# Designing a nanobody against a DUF192 domain-containing protein

The target is a DUF192 domain-containing protein from unclassified Candidatus Hadarchaeia.

Target sequence: MRLVNLTTGKLLASEVELADTFWRRFRGLMLRGKFQQGKALLFKFPKPGRRSVHMWFVRFSIDLVYLDSSFRVVELRAQLKPWRFYRPRATVSYLIELPAGTISRVRVEVGHEISLEGKR

Starting nanobody, numbered sequentially: QVQLQESGGGLVQAGGSLRLSCTTSGLTYSPDAVSWFRQAPGEEREFVGAIFIRLGITDYADSVKGRFTISRDNAKNTFYLQMNSLKTEDTAVYYCAAIILDVSEGDGLALYWGQGTQVTVSS

Folding the sequences together gives this model.
């Protein structure tokens, strides 16, 4: 699975892991040794809401891309550090967690449309 | 309303020990994670250690590993930070924080902070 920015044509991630259950969403990136460029963790929430992120037991900084139900970017947070907590202002249906620096490198902006594409 | 209350701070000589307590009240749900942070004057709040309640997993900042231990009272929602071999560099206001995940509301995640307790380590 891949995450592509349809607005810009740029690739966000080539290897996407789904967090579509309660436990997968809570665990997230906890206790992992690394989070390499090209990887992503895609959160699917059971219903829209303001979805806070915790960085407890996460050993590296990450970027956050929040999406509405139409996979449109509604909020961004770059460089969220370990042991931090982030509460978004937007109501969202999905969240993409990416290696720190991805938002800047591929120029993700609010209003961009994202696509989840099948495996290659 | 959720409240966290730290206690056990005070003045201690270098090489000494102190135990901080963090008591939770007003919770409908148990915390999923409890952590300790500290802040020295003019510095950012820094991570000290944490416990993930369901698995009993703990982790600590490198600066305190081997000296500080987090534990809990299984019969109470009270969490401890045992601080041994204290150094003057450990002088700070210590805060506990709790993360509550309410599954019934589709991952309603909340972070609560205590008001802090002063620890002063004298040489």
């Amino acid at each position: 699975m891949r995450l592509v920015n349809l607005t810009t044509g740029k690739l966000l991630a080539s290897e996407v892991e789904l967090a579509d259950t309660f436990w997968r969403r809570f665990r997230g990136l906890m206790l992992r040794g690394k989070f390499q460029q090209g990887k992503a963790l895609l959160f699917k929430f059971p219903k829209p809401g303001r979805r806070s992120v915790h960085m407890w037991f996460v050993r590296f900084s990450i970027d956050l891309v929040y999406l509405d139900s139409s996979f449109r970017v509604v909020e961004l947070r770059a460089q969220l550090k370990p042991w931090r907590f982030y509460r978004p202002r937007a109501t969202v249906s999905y969240l993409i967690e990416l290696p720190a620096g991805t938002i800047s490198r591929v120029r993700v902006e609010v209003g961009h449309e994202i696509s989840l594409e099948g495996k290659r | 309303q959720v409240q966290l209350q730290e206690s056990g701070g005070g003045l201690v000589q270098a090489g000494g020990s102190l135990r901080l307590s963090c008591t939770t009240s007003g919770l409908t749900y148990s915390p999923d994670a409890v952590s300790w942070f500290r802040q020295a004057p003019g510095e950012e709040r820094e991570f000290v250690g944490a416990i993930f309640i369901r698995l009993g997993i703990t982790d600590y900042a490198d600066s305190v590993k081997g000296r500080f231990t987090i534990s809990r009272d299984n019969a109470k929602n009270t969490f401890y930070l045992q601080m041994n071999s204290l150094k003057t560099e450990d002088t700070a206001v210590y805060y506990c924080a709790a993360i509550i995940l309410d599954v019934s509301e589709g991952d309603g995640l909340a972070l609560y902070w205590g008001q802090g307790t002063q620890v002063t380590v004298s040489s």

All structures and binding changes here are computer predictions, not laboratory measurements.

## Around the target's Phe22 and Phe26

What effect does Phe52→Ala + Leu101→Phe have on the nanobody's affinity for the target?

Predicted affinity increases greatly. In CDR2, Phe52 lies against target Trp23, Phe26, Met30 and Phe57, whereas alanine reaches only Phe57. In CDR3, Leu101 meets target Phe22 and Phe26, and its replacement keeps only Phe22. The binder's Asp59 also loses a salt bridge to target Arg59. These losses do not explain the gain, and neither mutation can be credited alone. The pair is carried forward in the parent sequence, the best design so far.

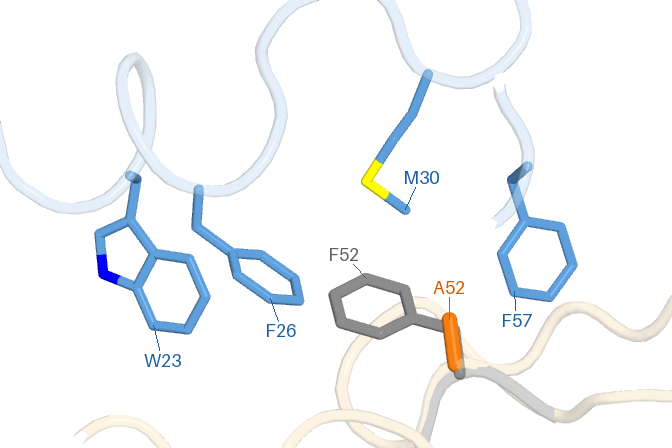
Phe52→Ala, with the old side chain in gray, the new one in orange, and target Trp23, Phe26, Met30 and Phe57 in blue. These views use one predicted model apiece and draw its polar contacts as dashes; some don't hold up in repeat predictions, and the text doesn't count them.

## CDR3 along the target's Arg51 and Phe85

How does Leu109→Ile change binding?

It leaves predicted binding as is. Leucine rests against target Ser52, His54 and Phe85, while isoleucine retains only Phe85, suggesting that a greasy side chain on that ring suffices here. The parent sequence keeps leucine.

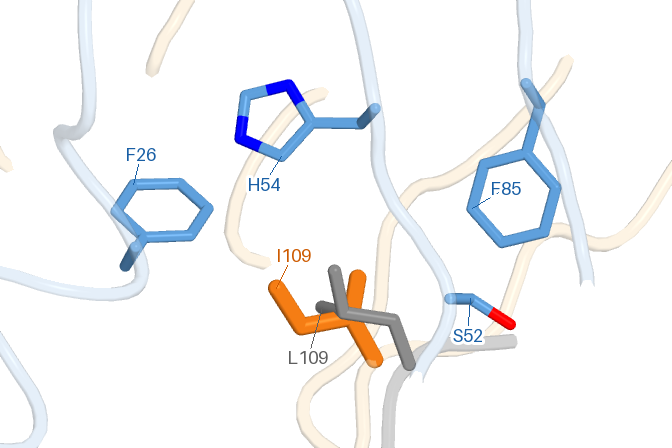
Leu109→Ile beside target Phe26, Ser52, His54 and Phe85.

Is Gly106→Val a better binder, a worse binder, or equivalent?

Equivalent, by prediction. Both residues hydrogen-bond to target Arg51 through their backbone, which needs no particular side chain. Valine adds no contact and is not adopted.

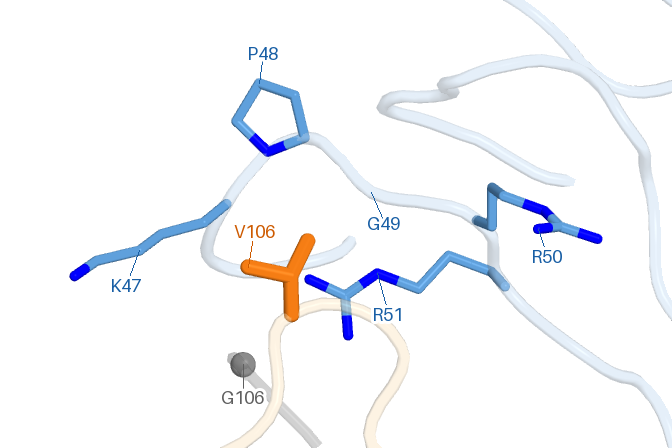
Gly106→Val beside the target stretch from Lys47 to Arg51.

What does Gly108→Asp do to affinity?

Predicted affinity increases. Glycine only grazes target Arg51. Aspartate settles against Arg51 and Ser52, hydrogen-bonds to Ser52's side chain and backbone, and forms a salt bridge with target Arg87. Nearby, the binder's Asp107 pairs with target Lys47, and Leu109 gains target Phe26 and a backbone bond to Ser52, though Gly106 loses its bond to Arg51. Negative charge probably suits this basic patch. Asp108 joins the parent sequence.

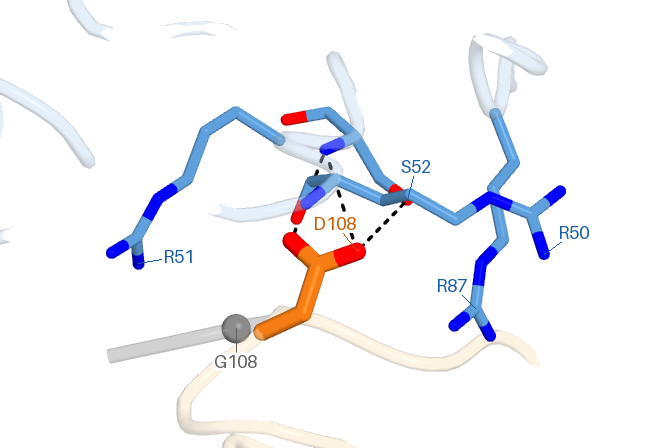
Gly108→Asp among target Arg50, Arg51, Ser52 and Arg87.

How does binding respond to Leu111→Ile?

It erodes in the model. Both isomers touch target Trp56 and Phe85, but the binder's Asp107 loses its bonds to target Lys47 and Arg51, and Asp108 slips off Arg51. Branching nearer the backbone may reposition CDR3 at a cost that new contacts with target Phe22, Arg25 and Phe26 do not repay. Leucine stays.

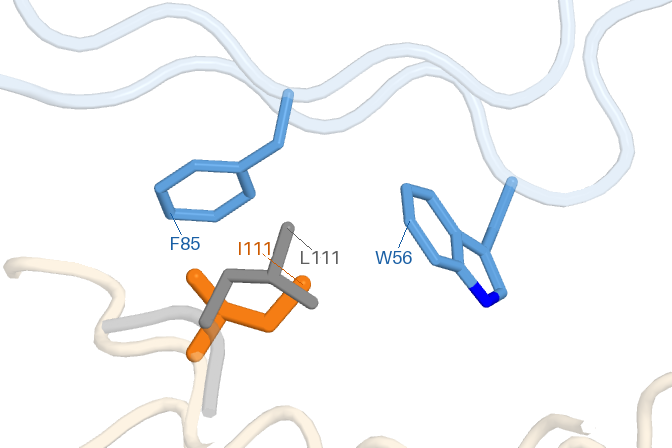
Leu111→Ile beside target Trp56 and Phe85.

## CDR2 and CDR3 on the aromatic surface

Does Ile57→Tyr give a better, worse or equivalent binder?

A predicted equivalent. This CDR2 isoleucine already covers target Leu31 and Phe57. Tyrosine extends to Met30 as well, with no evident benefit, so the parent sequence stands.

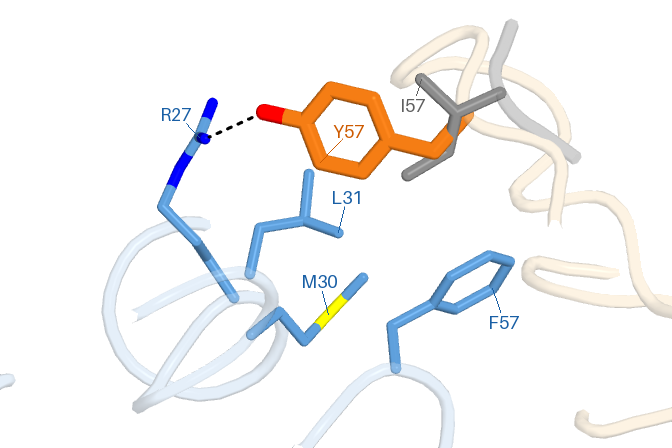
Ile57→Tyr near target Arg27, Met30, Leu31 and Phe57.

How does Leu111→Pro affect affinity?

Predicted affinity decreases. Proline still meets target Trp56 and Phe85, but the nanobody shifts on the target. Its Phe101 moves from target Phe22 to Met30 and His54, Arg54 leaves target Trp23, and Asp107 loses target Lys47, although Asp59 regains its salt bridge. Proline's constrained backbone may distort CDR3, and the mutation is dropped.

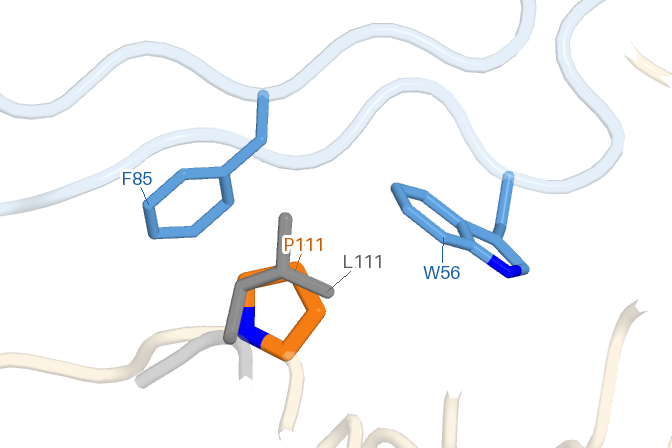
Leu111→Pro beside target Trp56 and Phe85.

What happens to binding with Phe101→Trp + Leu109→Glu?

It is predicted to weaken. Tryptophan touches target Phe22 just as phenylalanine does. Glutamate keeps the backbone bond to target Ser52 but gives up leucine's contacts with Phe26 and Phe85. A charge is plausibly a poor partner for those rings, though this step cannot separate the mutations. Neither is kept.

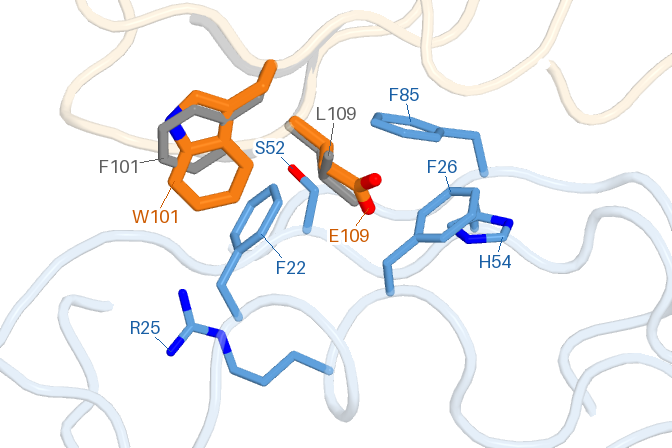
Phe101→Trp + Leu109→Glu near target Phe22, Arg25, Phe26, Ser52, His54 and Phe85.

Is Leu109→His better, worse or equivalent?

Worse, in the prediction. Histidine lies against target Ser52, His54 and Phe85, but lacks leucine's Phe26 contact and backbone bond to Ser52. The binder's Asp107 also parts from target Lys47. Since isoleucine was tolerated in an earlier parent sequence, the site seems to prefer an aliphatic group to a polar ring. Leucine remains.

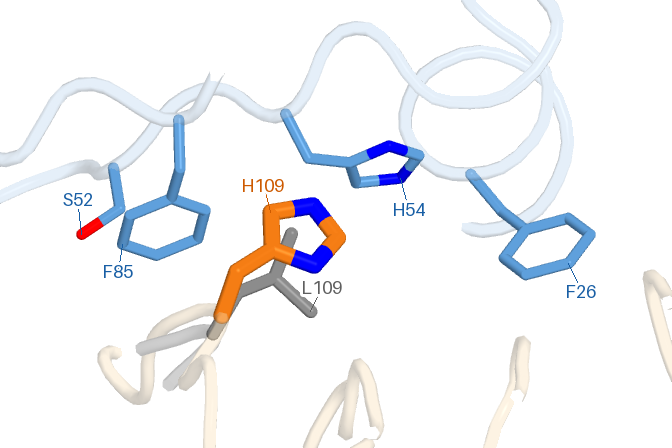
Leu109→His beside target Phe26, Ser52, His54 and Phe85.

What is the effect of Leu111→Val on affinity?

Computed affinity decreases. Leucine spans target Trp56 and Phe85, while the shorter valine reaches only Phe85. Isoleucine and proline touch both and also fall short, so leucine's shape probably matters as well as its reach. Valine is set aside.

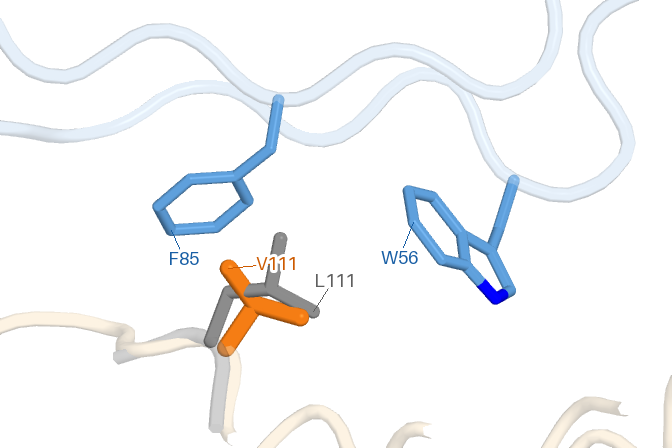
Leu111→Val beside target Trp56 and Phe85.

How does Ile51→Leu alter binding?

Modelled binding is essentially unchanged. Either side chain at this CDR2 position merely brushes target Phe57, so little is at stake. The parent sequence retains isoleucine.

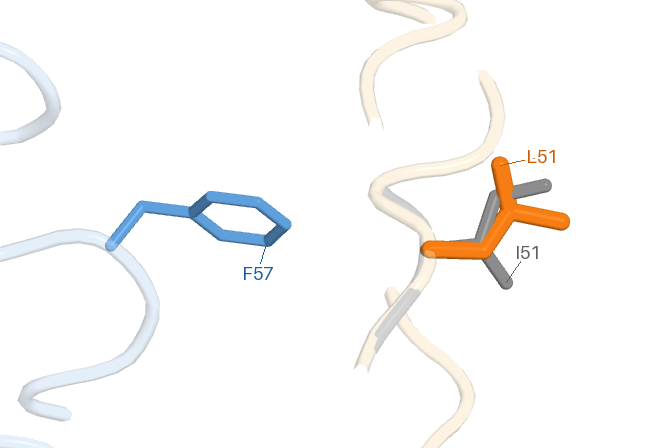
Ile51→Leu near target Phe57.

Does Ile51→Trp + Leu111→Gln make the binder better, worse or equivalent?

Worse, as predicted affinity goes. Even tryptophan hardly reaches target Phe57. Glutamine preserves leucine's contacts with target Trp56 and Phe85 and adds a hydrogen bond to Trp56, but the binder's Ser35 loses its own bond to that ring, and framework Phe37 loses contact with it. Disturbed packing around Trp56 may be responsible, though either mutation could contribute. Both are discarded.

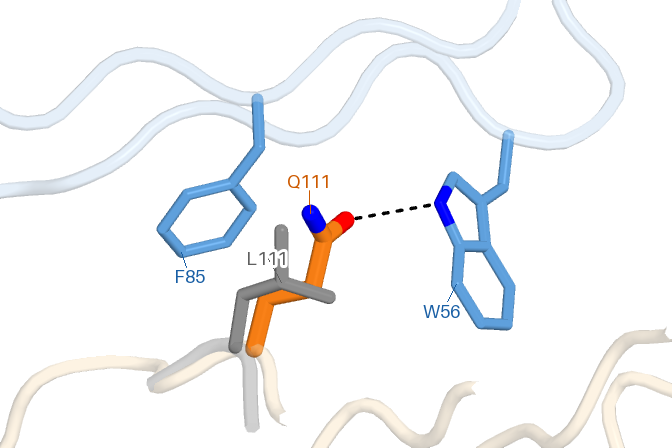
Leu111→Gln beside target Trp56 and Phe85.

What does Asp59→Trp do to affinity?

Predicted affinity decreases. The CDR2 aspartate sits against target Phe57 and Trp83, and tryptophan keeps both while adding target Arg59. The contacts do not account for the decline, although excess bulk or the loss of negative charge near an arginine might. Aspartate stays.

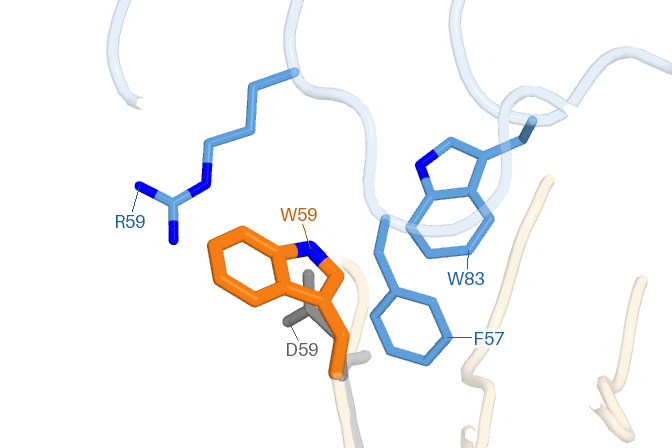
Asp59→Trp beside target Phe57, Arg59 and Trp83.

## CDR3 and CDR1 around the target's Ser52, His54 and Trp56

How does Asp108→Ser change binding?

It erodes predicted binding. Serine only skims target Arg51, forfeiting aspartate's hydrogen bonds to Ser52 and salt bridge to Arg87. The binder's Asp107 switches from target Lys47 to Arg25, and Leu109 leaves target Phe26. Like glycine, serine seems to offer this basic patch too little, so Asp108 remains.

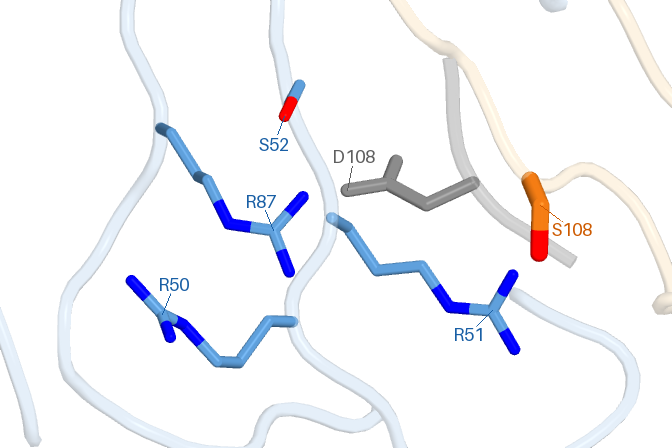
Asp108→Ser among target Arg50, Arg51, Ser52 and Arg87.

Is Ala33→Val + Leu109→Gly better, worse or equivalent?

A worse binder is predicted. In CDR1, alanine scarcely meets target Trp56, whereas valine contacts both Trp56 and Phe26. Glycine keeps the backbone bond to target Ser52 but has no side chain for Phe26 or Phe85, and the binder's Asp107 and Asp108 lose contacts in the basic patch. Removing leucine is a plausible cause, but valine's own effect is unknown. The pair is not adopted.

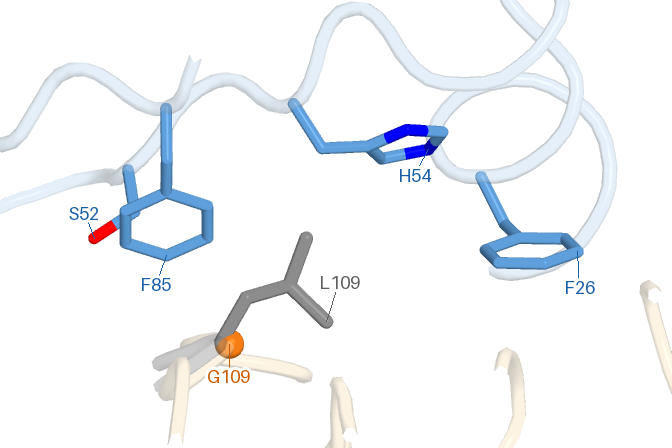
Leu109→Gly beside target Phe26, Ser52, His54 and Phe85.

What effect does Ile99→Leu have on affinity?

There is no discernible effect on predicted affinity. Leucine keeps isoleucine's contacts with target His54 and Trp56 and adds Phe85, while the binder's Leu109 trades its backbone bond to target Ser52 for contact with His54. Either isomer appears to fit, and isoleucine stays.

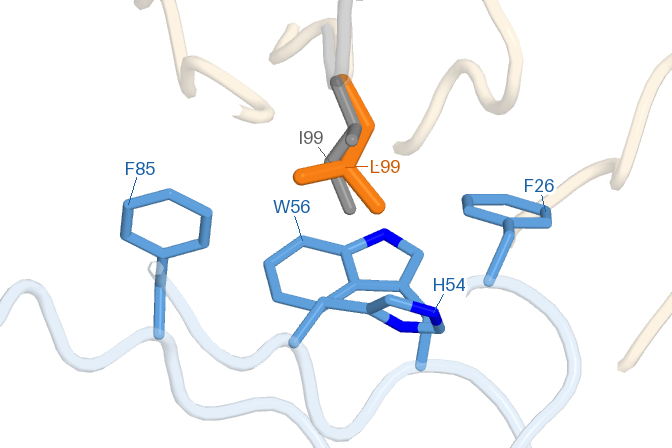
Ile99→Leu among target Phe26, His54, Trp56 and Phe85.

How does binding respond to Ala33→Phe?

It gets a boost in the model. Where alanine hardly reaches target Trp56, phenylalanine nestles among Phe26, Met30, His54, Trp56 and Phe57. The binder's Arg54 and Phe101 also gain target Phe26, and Phe101 gains target His54. Filling this largely aromatic hollow apparently outweighs the loss of Asp107's salt bridge to target Lys47 and Asp108's hydrogen bonds to target Ser52. Phe33 enters the parent sequence.

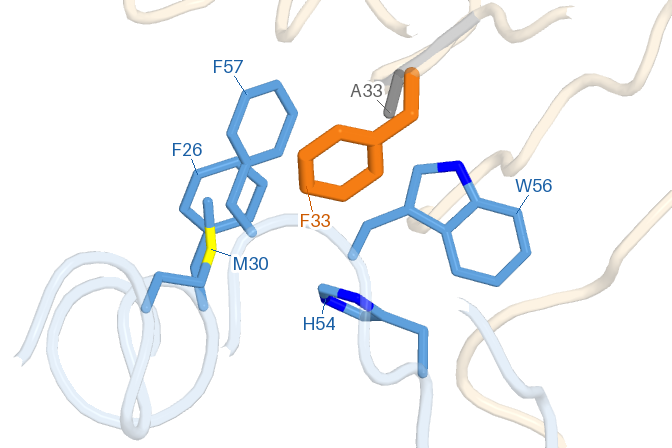
Ala33→Phe among target Phe26, Met30, His54, Trp56 and Phe57.

Does Phe101→Asn + Asp108→Tyr yield a better, worse or equivalent binder?

Equivalent, by prediction. Asparagine abandons target Phe26 and His54 and only brushes Phe22. Tyrosine gives up aspartate's salt bridge, now with target Arg51, and sits loosely near Arg50 and Arg51. Elsewhere, the binder's Leu55, Ile99 and Asp107 gain target Phe26, Phe85 and Phe22, respectively, while Phe37 leaves target Trp83. The gains may compensate, but the contacts give no clear explanation. The parent sequence is unchanged.

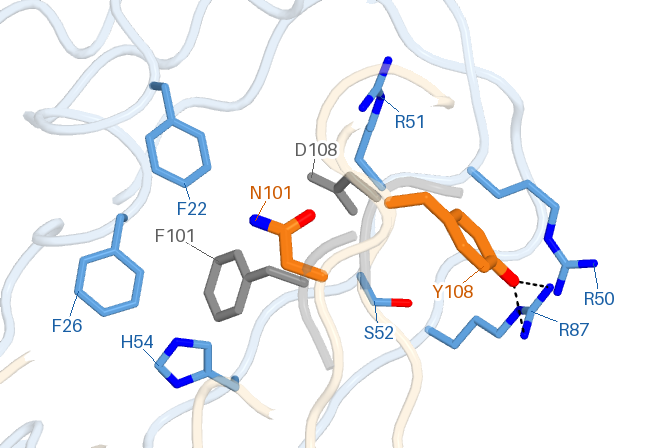
Phe101→Asn + Asp108→Tyr near target Phe22, Phe26, Arg50, Arg51, Ser52, His54 and Arg87.

## The resulting complex

The best design overall carries Ala33→Phe + Phe52→Ala + Leu101→Phe + Gly108→Asp. It is predicted to bind far better than the starting nanobody, and its interface is modelled with confidence.

Final sequence: QVQLQESGGGLVQAGGSLRLSCTTSGLTYSPDFVSWFRQAPGEEREFVGAIAIRLGITDYADSVKGRFTISRDNAKNTFYLQMNSLKTEDTAVYYCAAIIFDVSEGDDLALYWGQGTQVTVSS

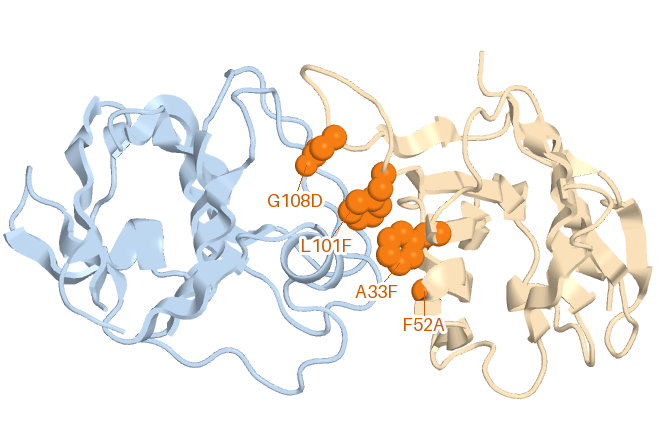
The whole final complex, with the target in pale blue, the binder in pale orange, and side chains that differ from the start as orange spheres.

## What this target wants from a binder

The predictions favor close hydrophobic coverage of the target's aromatic surface. At binder position 33, phenylalanine fills the hollow bounded by target Phe26, Met30, His54, Trp56 and Phe57. Leucine at 111 spans target Trp56 and Phe85 and outperforms every replacement tried. Positions 99 and 109 suit leucine or isoleucine. Ala52 and Phe101 are favored together, with their separate contributions unresolved.

Around this core, the binder's Ser35 hydrogen-bonds to target Trp56, framework Phe37 and Phe47 cover target Trp83, and Glu44 pairs with target Arg84, although these binder positions are untested.

Along the basic patch, the models favor an acidic CDR3: the binder's Glu105, Asp107 and Asp108 pair with target Lys47, Arg87 and Arg51, respectively. Aspartate at 108 beats glycine and serine, but partners shift between designs, and it appears dispensable in one double mutant containing Phe33.

The predictions argue against isoleucine, valine or proline at binder position 111, histidine at 109 and tryptophan at 59. Glutamine at 111 and glutamate or glycine at 109 are also suspect, though seen only in pairs. Extra bulk at 57 or 106 brings no predicted gain, so a larger side chain seems most useful where the target offers a hollow to fill.